Q: What is the target?

A: It is a DUF6036 domain-containing protein, or possibly one domain of it, from Deltaproteobacteria bacterium RIFCSPLOWO2_01_FULL_45_74.

Q: I have the sequences of the target and a 69-residue minibinder.

Target: MKQNNKIKVLTKEIVLALLPKIDHELAKQNKQIQVTLLGGVALLLQNFITRSTNDIDVFPNKDADYFEKVCRKLKIPVQIVALTSTVDSQNASVVNNYRGRFLTIDSIPAEDLIRSKLERFLKHDPDDIYAVIDHVQLPYEKFKAIVQEMLSYFIGNPRSLILSSQIVVERKYPQHLEDFKKTVKY

Starting binder: SSLWEELYATIYALAEVKKVAKDFKLELHYNPSLSGKTRARIEAAVEVLKKIVNILEERIEELRRRIRQ

Computed backbone of the complex, before any changes:
Amino acid sequence: MKQNNKIKVLTKEIVLALLPKIDHELAKQNKQIQVTLLGGVALLLQNFITRSTNDIDVFPNKDADYFEKVCRKLKIPVQIVALTSTVDSQNASVVNNYRGRFLTIDSIPAEDLIRSKLERFLKHDPDDIYAVIDHVQLPYEKFKAIVQEMLSYFIGNPRSLILSSQIVVERKYPQHLEDFKKTVKY
Amino acid sequence: SSLWEELYATIYALAEVKKVAKDFKLELHYNPSLSGKTRARIEAAVEVLKKIVNILEERIEELRRRIRQ
């Protein structure tokens, strides 16, 4: 899914250099698009993390396939991702990260980034959640509310979501772990 | 090109199915006025939508494998 790209590692500096190149390509095609990011690049552009990531993760809005096509032409790694927690985020509150003449880049906000990472909870996802919590100083009660809200619509295995969330509570809110175990159930 | 077009269409379809499933689950959770009959119908629809999600996710992985070849 990413094997056709020359660029293997995306840092904030690399992404910021790539965005004007994408904007220029769109200008040549006289095509104005907007996309909404999630995942590692969204975290980088919002300054939540400093680690590198492998892909630009894009919400599947109307312009996402055009954006991917342009990125593929420029050998920029991109993946269109559909997650239950974020399927309607393009119509909700977003953070603008870049506004060129033809390219607008928005990203999902901190709480939605946490939701998306809890939904998958693989590889860097735990550390990314910790970084967002630290950056925005997310109180335990807000984190608990996010998990309870996700349980109300979660179509995957709810036990998996609960266990993933307990890992986060143990690390970031250890004084609340027993409360979380007693009060957050499926 | 045809594989890419099918991949994008399948991803967009998956997003819409997930949105409908989410809306149904939210209705079940937050609407206490649902009749038992209506609630049972929505629950059954969610189970069908979960199966559709699995099918679409498997197809997306297959299409990605074929594109990588």

Where do they meet?

A: The target's site takes in Pro60 through Arg72, a strand and loop from Gln79 to Asp88, and a helix end and loop around Tyr153 and Ile155. The binder's first helix makes most of the contacts, with a little help from its second. All structures and outcomes here come from computer prediction, and real binding may differ.

Q: After the substitutions W4R/T10A, how well does the binder bind?

A: Better than before, by prediction, so this mutant becomes the baseline. The binder's Trp4 lies against the target's Arg72. Arg4 keeps that contact, despite the like charges, and adds a salt bridge to the target's Glu68. Neither Thr10 nor Ala10 steadily touches the target. The bridge may help, but the two substitutions arrive together, so neither can take the credit.

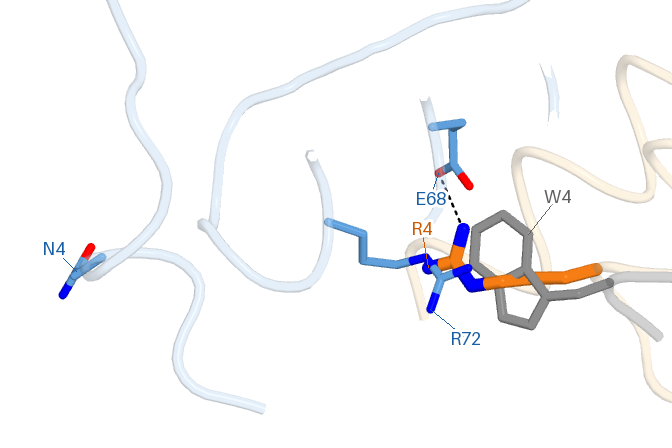
W4R, with the old side chain in gray, the new one in orange, and the target's Asn4, Glu68 and Arg72 in blue. Throughout, dashed lines are the polar contacts of just the one model drawn; the description keeps to bonds found in a majority of the models.

Q: Gain, loss or no change from E6R?

A: A large predicted loss, and the baseline stays. The binder's Glu6 has no steady contact with the target, yet with Arg6 the model cannot place the binder reliably. The contacts don't explain this.

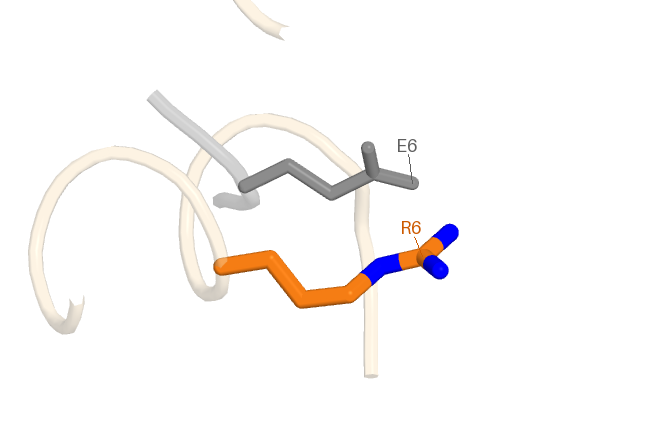
E6R, with no target residue near enough to draw.

Q: I'd welcome your opinion on whether K22R pushes the affinity up or down.

A: Down, the prediction says, so lysine stays. The binder's Lys22 lies against the target's Thr84 and Tyr153, forms a salt bridge with Asp88 and hydrogen-bonds to the Thr84 backbone. Arg22 keeps the packing and the bridge but loses the hydrogen bond. Its broad, flat tip may fit this loop less well than lysine's compact amine.

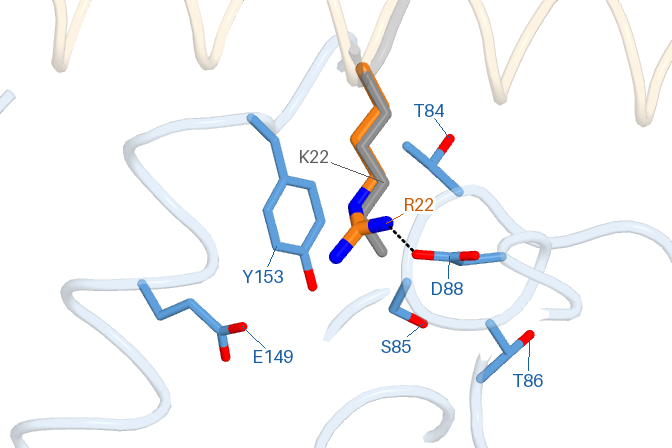
K22R beside the target's Thr84, Ser85, Asp88 and Tyr153.

Q: Is the binder improved by K22F?

A: It appears not. Predicted binding worsens sharply, with no convincing bound arrangement, and the mutant is dropped. Phenylalanine can neither pair with the target's Asp88 nor donate a side-chain hydrogen bond to the Thr84 backbone, which probably accounts for the fall.

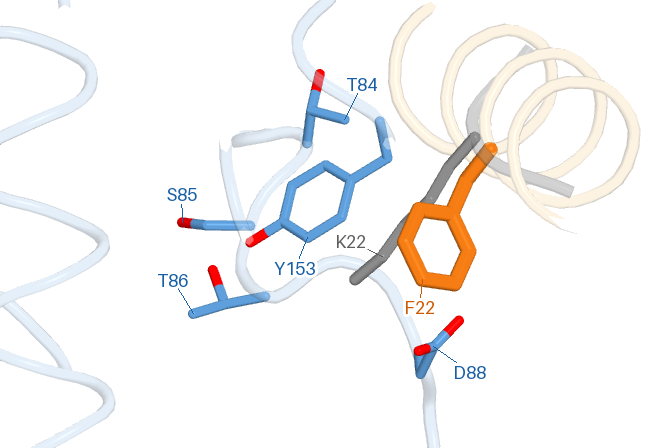
K22F, overlaid on the earlier design's pose, near the target's Thr84, Asp88 and Tyr153.

Q: I'm thinking about L26K. Worth it?

A: Probably, yes. A gain in binding is predicted, and this becomes the baseline. Like leucine, the binder's Lys26 rests against the target's Tyr153, and it brings a positive charge near Glu149. Elsewhere, the binder's Tyr30 now meets the target's Ser152 and Lys22 fits closer against Asp88, while Lys18 loses touch with the target's Leu83. Lysine may suit this spot by combining a hydrocarbon stem with a charged tip.

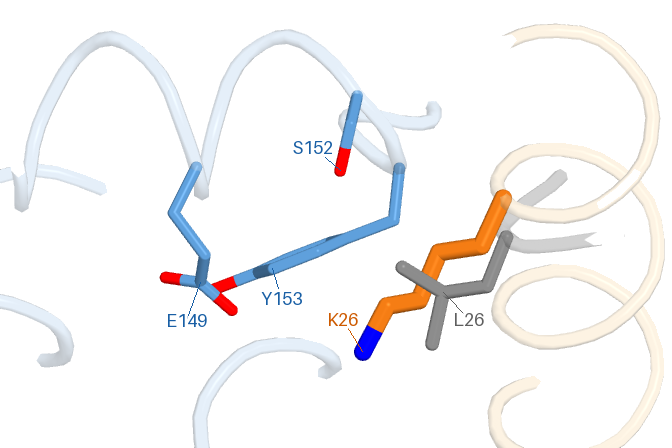
L26K with the target's Glu149, Ser152 and Tyr153.

Q: How well does it bind after A21L?

A: Probably about as well as before, so Ala21 stays. Alanine and leucine both touch the target's Ile155, and the larger side chain finds no new partner.

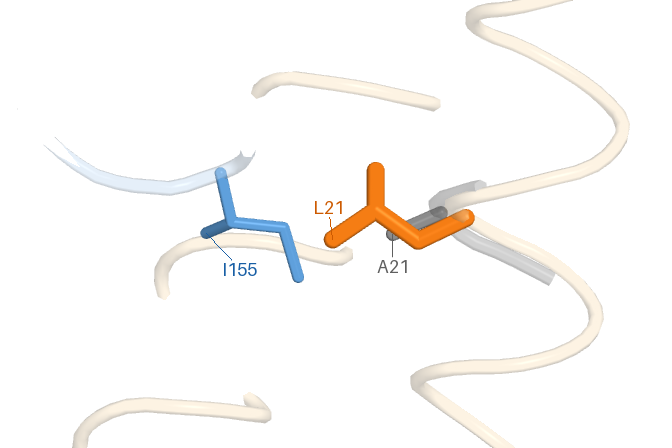
A21L next to the target's Ile155.

Q: Is K22Y a gain, a loss or no change?

A: A large predicted loss, leaving the binder's position uncertain, so it is not kept. In this baseline the binder's Lys22 hydrogen-bonds to the backbone of both the target's Thr84 and Ser85, besides bridging to Asp88. Tyrosine has a hydroxyl but no positive charge. Together with the arginine and phenylalanine results, this suggests the site wants both lysine's charge and its slim shape.

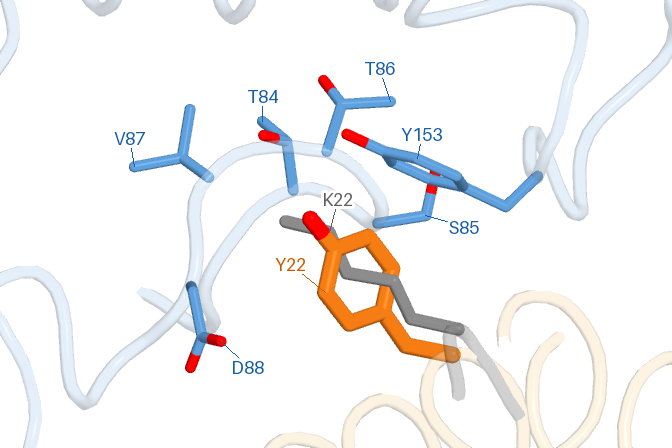
K22Y among the target's Thr84, Ser85, Asp88 and Tyr153.

Q: Does E6R/A13F push the affinity up or down?

A: Neither direction, in the prediction, and the baseline stays. Neither binder position contacts the target steadily, before or after. E6R alone fares very badly on the earlier baseline, so its effect seems to depend on context. The contacts don't show whether Phe13 or Lys26 makes the difference.

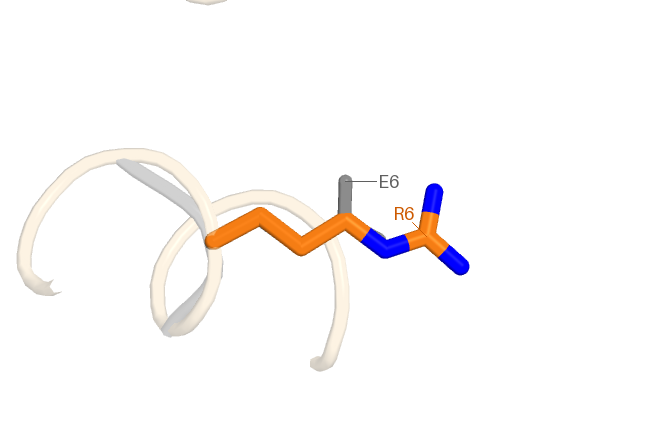
The E6R substitution, with no target residue within drawing range.

Q: Is the binder improved by K50E?

A: It appears so. Predicted binding improves, and this is the new baseline. On the binder's second helix, Glu50 touches the target's Ile155 just as lysine does, and the binder's Val53 regains a contact with Ile155 seen in the starting design. The helix may sit a little better there, but no new salt bridge with the target explains why the charge reversal helps.

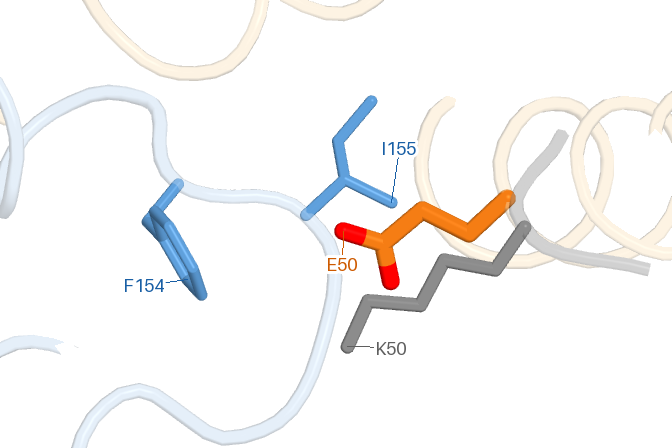
K50E near the target's Phe154 and Ile155.

Q: What about going back to tryptophan with R4W? Worth it?

A: Not for binding. No change is expected, so Arg4 stays. The binder's Trp4 gives up the salt bridge to the target's Glu68, but lies against both Glu68 and Arg72 and removes the like-charge pairing. These effects may cancel, which casts doubt on the bridge as the source of the gain from W4R/T10A.

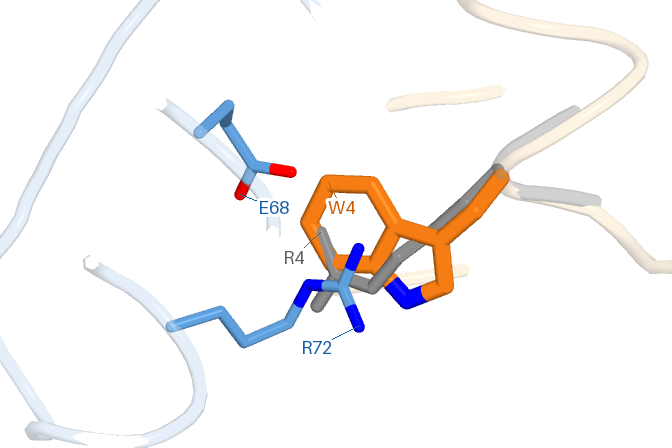
R4W against the target's Glu68 and Arg72.

Q: After K18R/K26L, how well does the binder bind?

A: Probably far less well. No dependable complex emerges, and both substitutions are discarded. In the baseline, the binder's Lys18 hydrogen-bonds to the backbone of the target's Ala82 and touches Thr84 and Val87, while Lys26 now shows a salt bridge to the target's Glu149. Leucine cannot make that bridge, and arginine may fit poorly at 18. Earlier designs dock with Leu26, so Arg18 is suspect, but it is never tested alone.

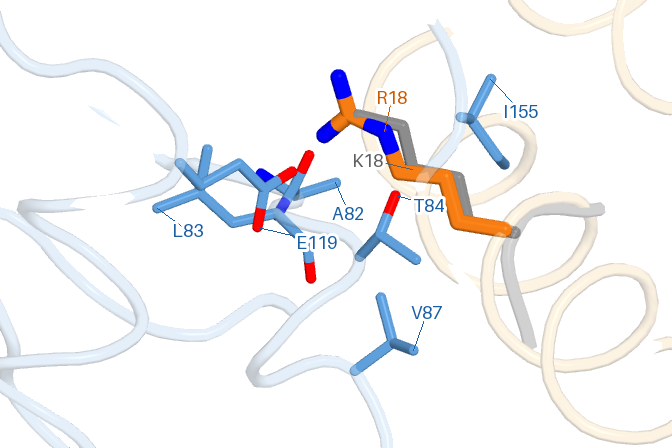
K18R, overlaid on the earlier design's pose, near the target's Ala82, Thr84 and Val87.

Q: Gain, loss or no change from K25G/R64H?

A: A large predicted loss, with no settled placement, so the baseline holds. The binder's Lys25 lies along the target's Tyr153 and hydrogen-bonds to the Phe154 backbone. The binder's Arg64 lies along the target's Gln79 and hydrogen-bonds to the Ile80 backbone. Glycine removes a side chain and tends to loosen helices, while histidine has less reach than arginine. Either or both could be responsible.

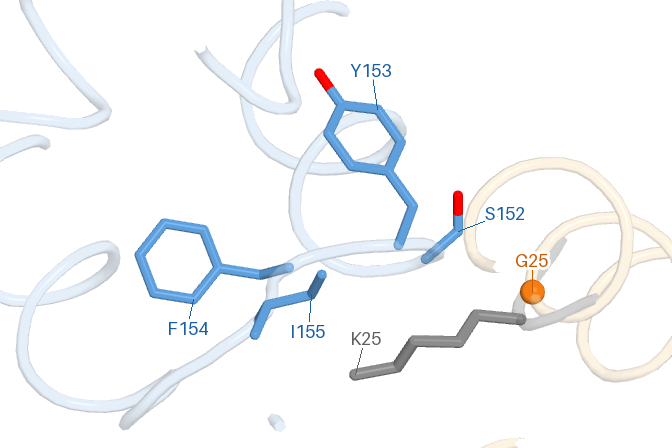
K25G, overlaid on the earlier design's pose, by the target's Tyr153, Phe154 and Ile155.

Q: What is your opinion on I11T: affinity up or down?

A: Far down, by prediction, and isoleucine stays. The binder's Ile11 makes a hydrophobic contact with the target's Ile80, and with Thr11 the model loses confidence in the complex. Threonine is similarly branched but smaller and polar, so it probably covers this nonpolar patch poorly.

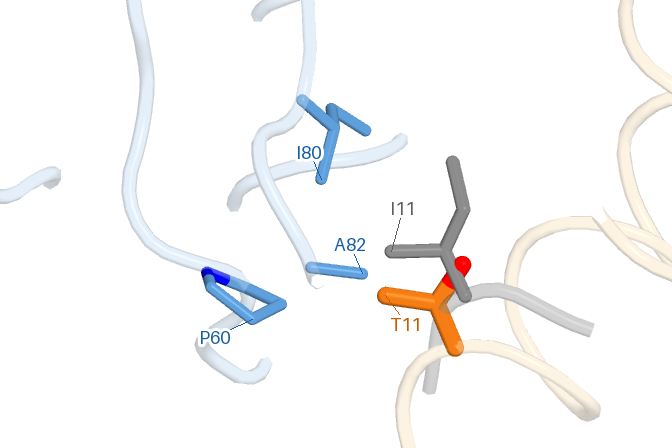
I11T facing the target's Pro60, Ile80 and Ala82.

Q: Is the binder improved by R4Q/E50T?

A: It appears not. Predicted binding worsens greatly, and neither is kept. The binder's Gln4 only grazes the target's Glu68, losing the salt bridge and the Arg72 contact, and Thr50 hardly reaches the target's Ile155. The binder's Lys19 also comes away from the target's Val87. Shorter side chains seem to loosen both ends of the interface, though their shares cannot be separated.

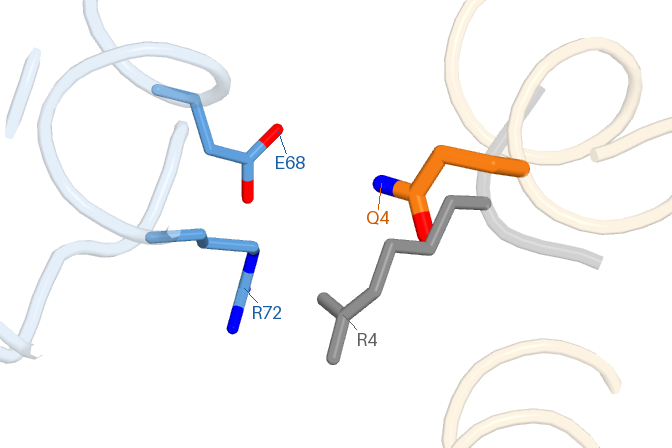
R4Q beside the target's Glu68 and Arg72.

Q: I'm thinking about K26N. Worth it?

A: Probably not. Binding is predicted to fall steeply, with no trustworthy docking, so Lys26 remains. Asparagine lacks the charge to pair with the target's Glu149, and likely the nonpolar length to cover Tyr153. Leucine offers at least the packing, which may be why the earlier designs tolerate it.

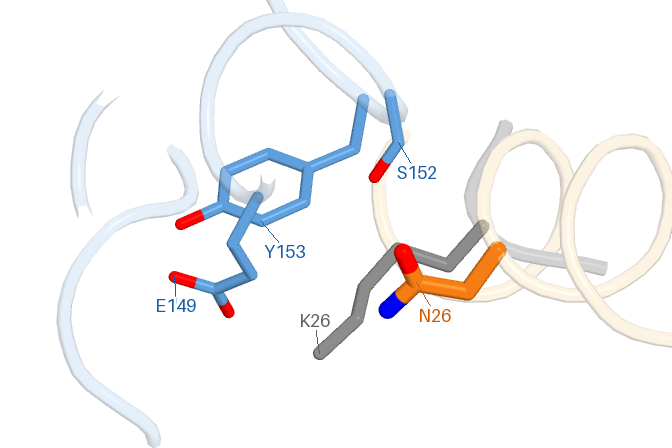
K26N near the target's Glu149, Ser152 and Tyr153.

Q: How well does it bind after Y8L?

A: Probably about as well as before, and the baseline is unchanged. The binder's Tyr8 lies against the target's Asp65, Glu68 and Ile80 and hydrogen-bonds to Glu68. Leu8 merely brushes Asp65 and Ile80, while the binder's Arg64 gains a hydrogen bond to the target's Gln79. That may compensate, or Tyr8 may matter less than its contacts suggest.

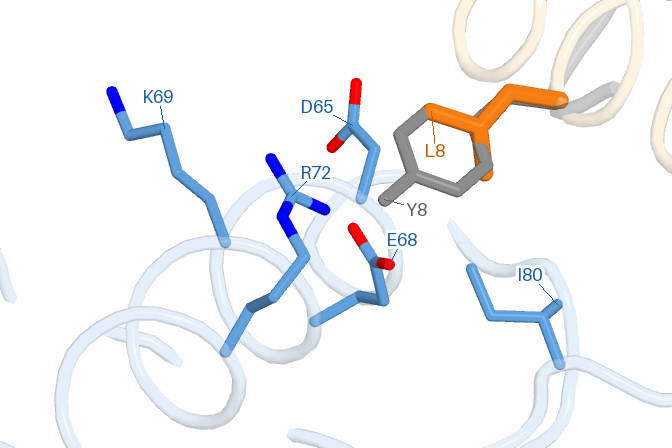
Y8L with the target's Asp65, Glu68 and Ile80.

Q: Gain, loss or no change from R4Y?

A: No predicted change, so Arg4 stays. The binder's Tyr4 keeps the contact with the target's Arg72 without the Glu68 salt bridge, and the binder's Tyr12 gains a hydrogen bond to the target's Asp65. As with tryptophan, a large ring seems an adequate stand-in for arginine.

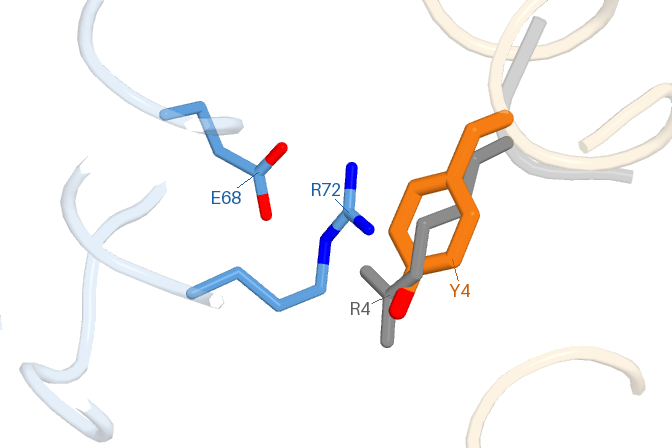
R4Y alongside the target's Glu68 and Arg72.

Q: Does I11D push the affinity up or down?

A: Far down, in the prediction, with no reliable fit, and it is not kept. Aspartate at binder position 11 would put a charge against the target's hydrophobic Ile80, where shedding water is costly. Like the threonine result, this points to a need for a nonpolar side chain.

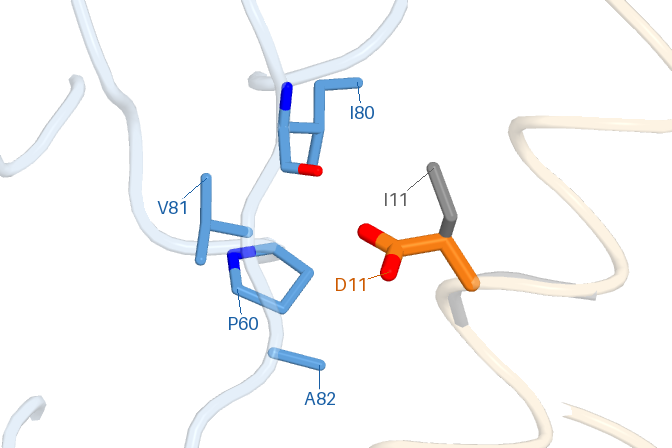
I11D, overlaid on the earlier design's pose, by the target's Pro60, Ile80 and Ala82.

Q: Which design comes out best?

A: The one carrying W4R/T10A/L26K/K50E, which is predicted to bind far better than the starting binder and has a confidently modelled interface.

Final binder: SSLREELYAAIYALAEVKKVAKDFKKELHYNPSLSGKTRARIEAAVEVLEKIVNILEERIEELRRRIRQ

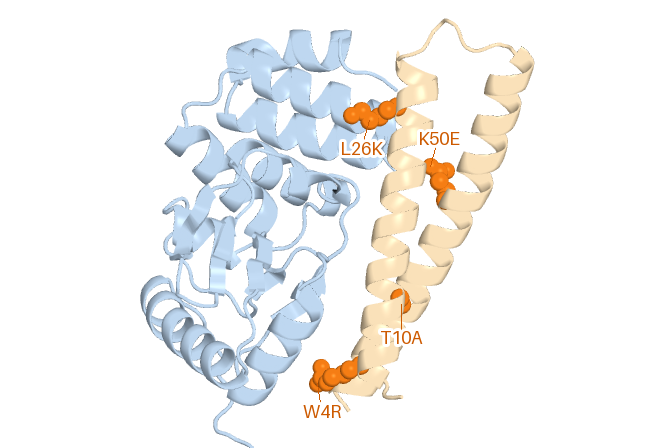
The final complex, with the target in pale blue, the binder in pale orange, and side chains that differ from the start as orange spheres.

Q: What does this target want from a binder?

A: The predictions favor hydrophobic Ile11 against the target's Ile80, Lys22 reaching the target's Asp88 and the backbone of Thr84 and Ser85, and Lys26 lying along the target's Tyr153 toward Glu149. They prefer glutamate to lysine at binder position 50, beside the target's Ile155. At position 4, arginine, tryptophan and tyrosine do about equally well against the target's Arg72, while positions 8 and 21 tolerate leucine.

The binder's Lys18, Lys25 and Arg64 hydrogen-bond to the target's backbone and look worth keeping, though each is changed only alongside another residue. The binder's Tyr12 contacts the target's Pro60, Asn61 and Asp65 but is untested.

The predictions argue against polar or charged residues at binder position 11, aromatics or even arginine at 22, asparagine at 26, and shortening 4 and 50 together. Arginine at 6 is a risk too, although it makes no steady contact with the target.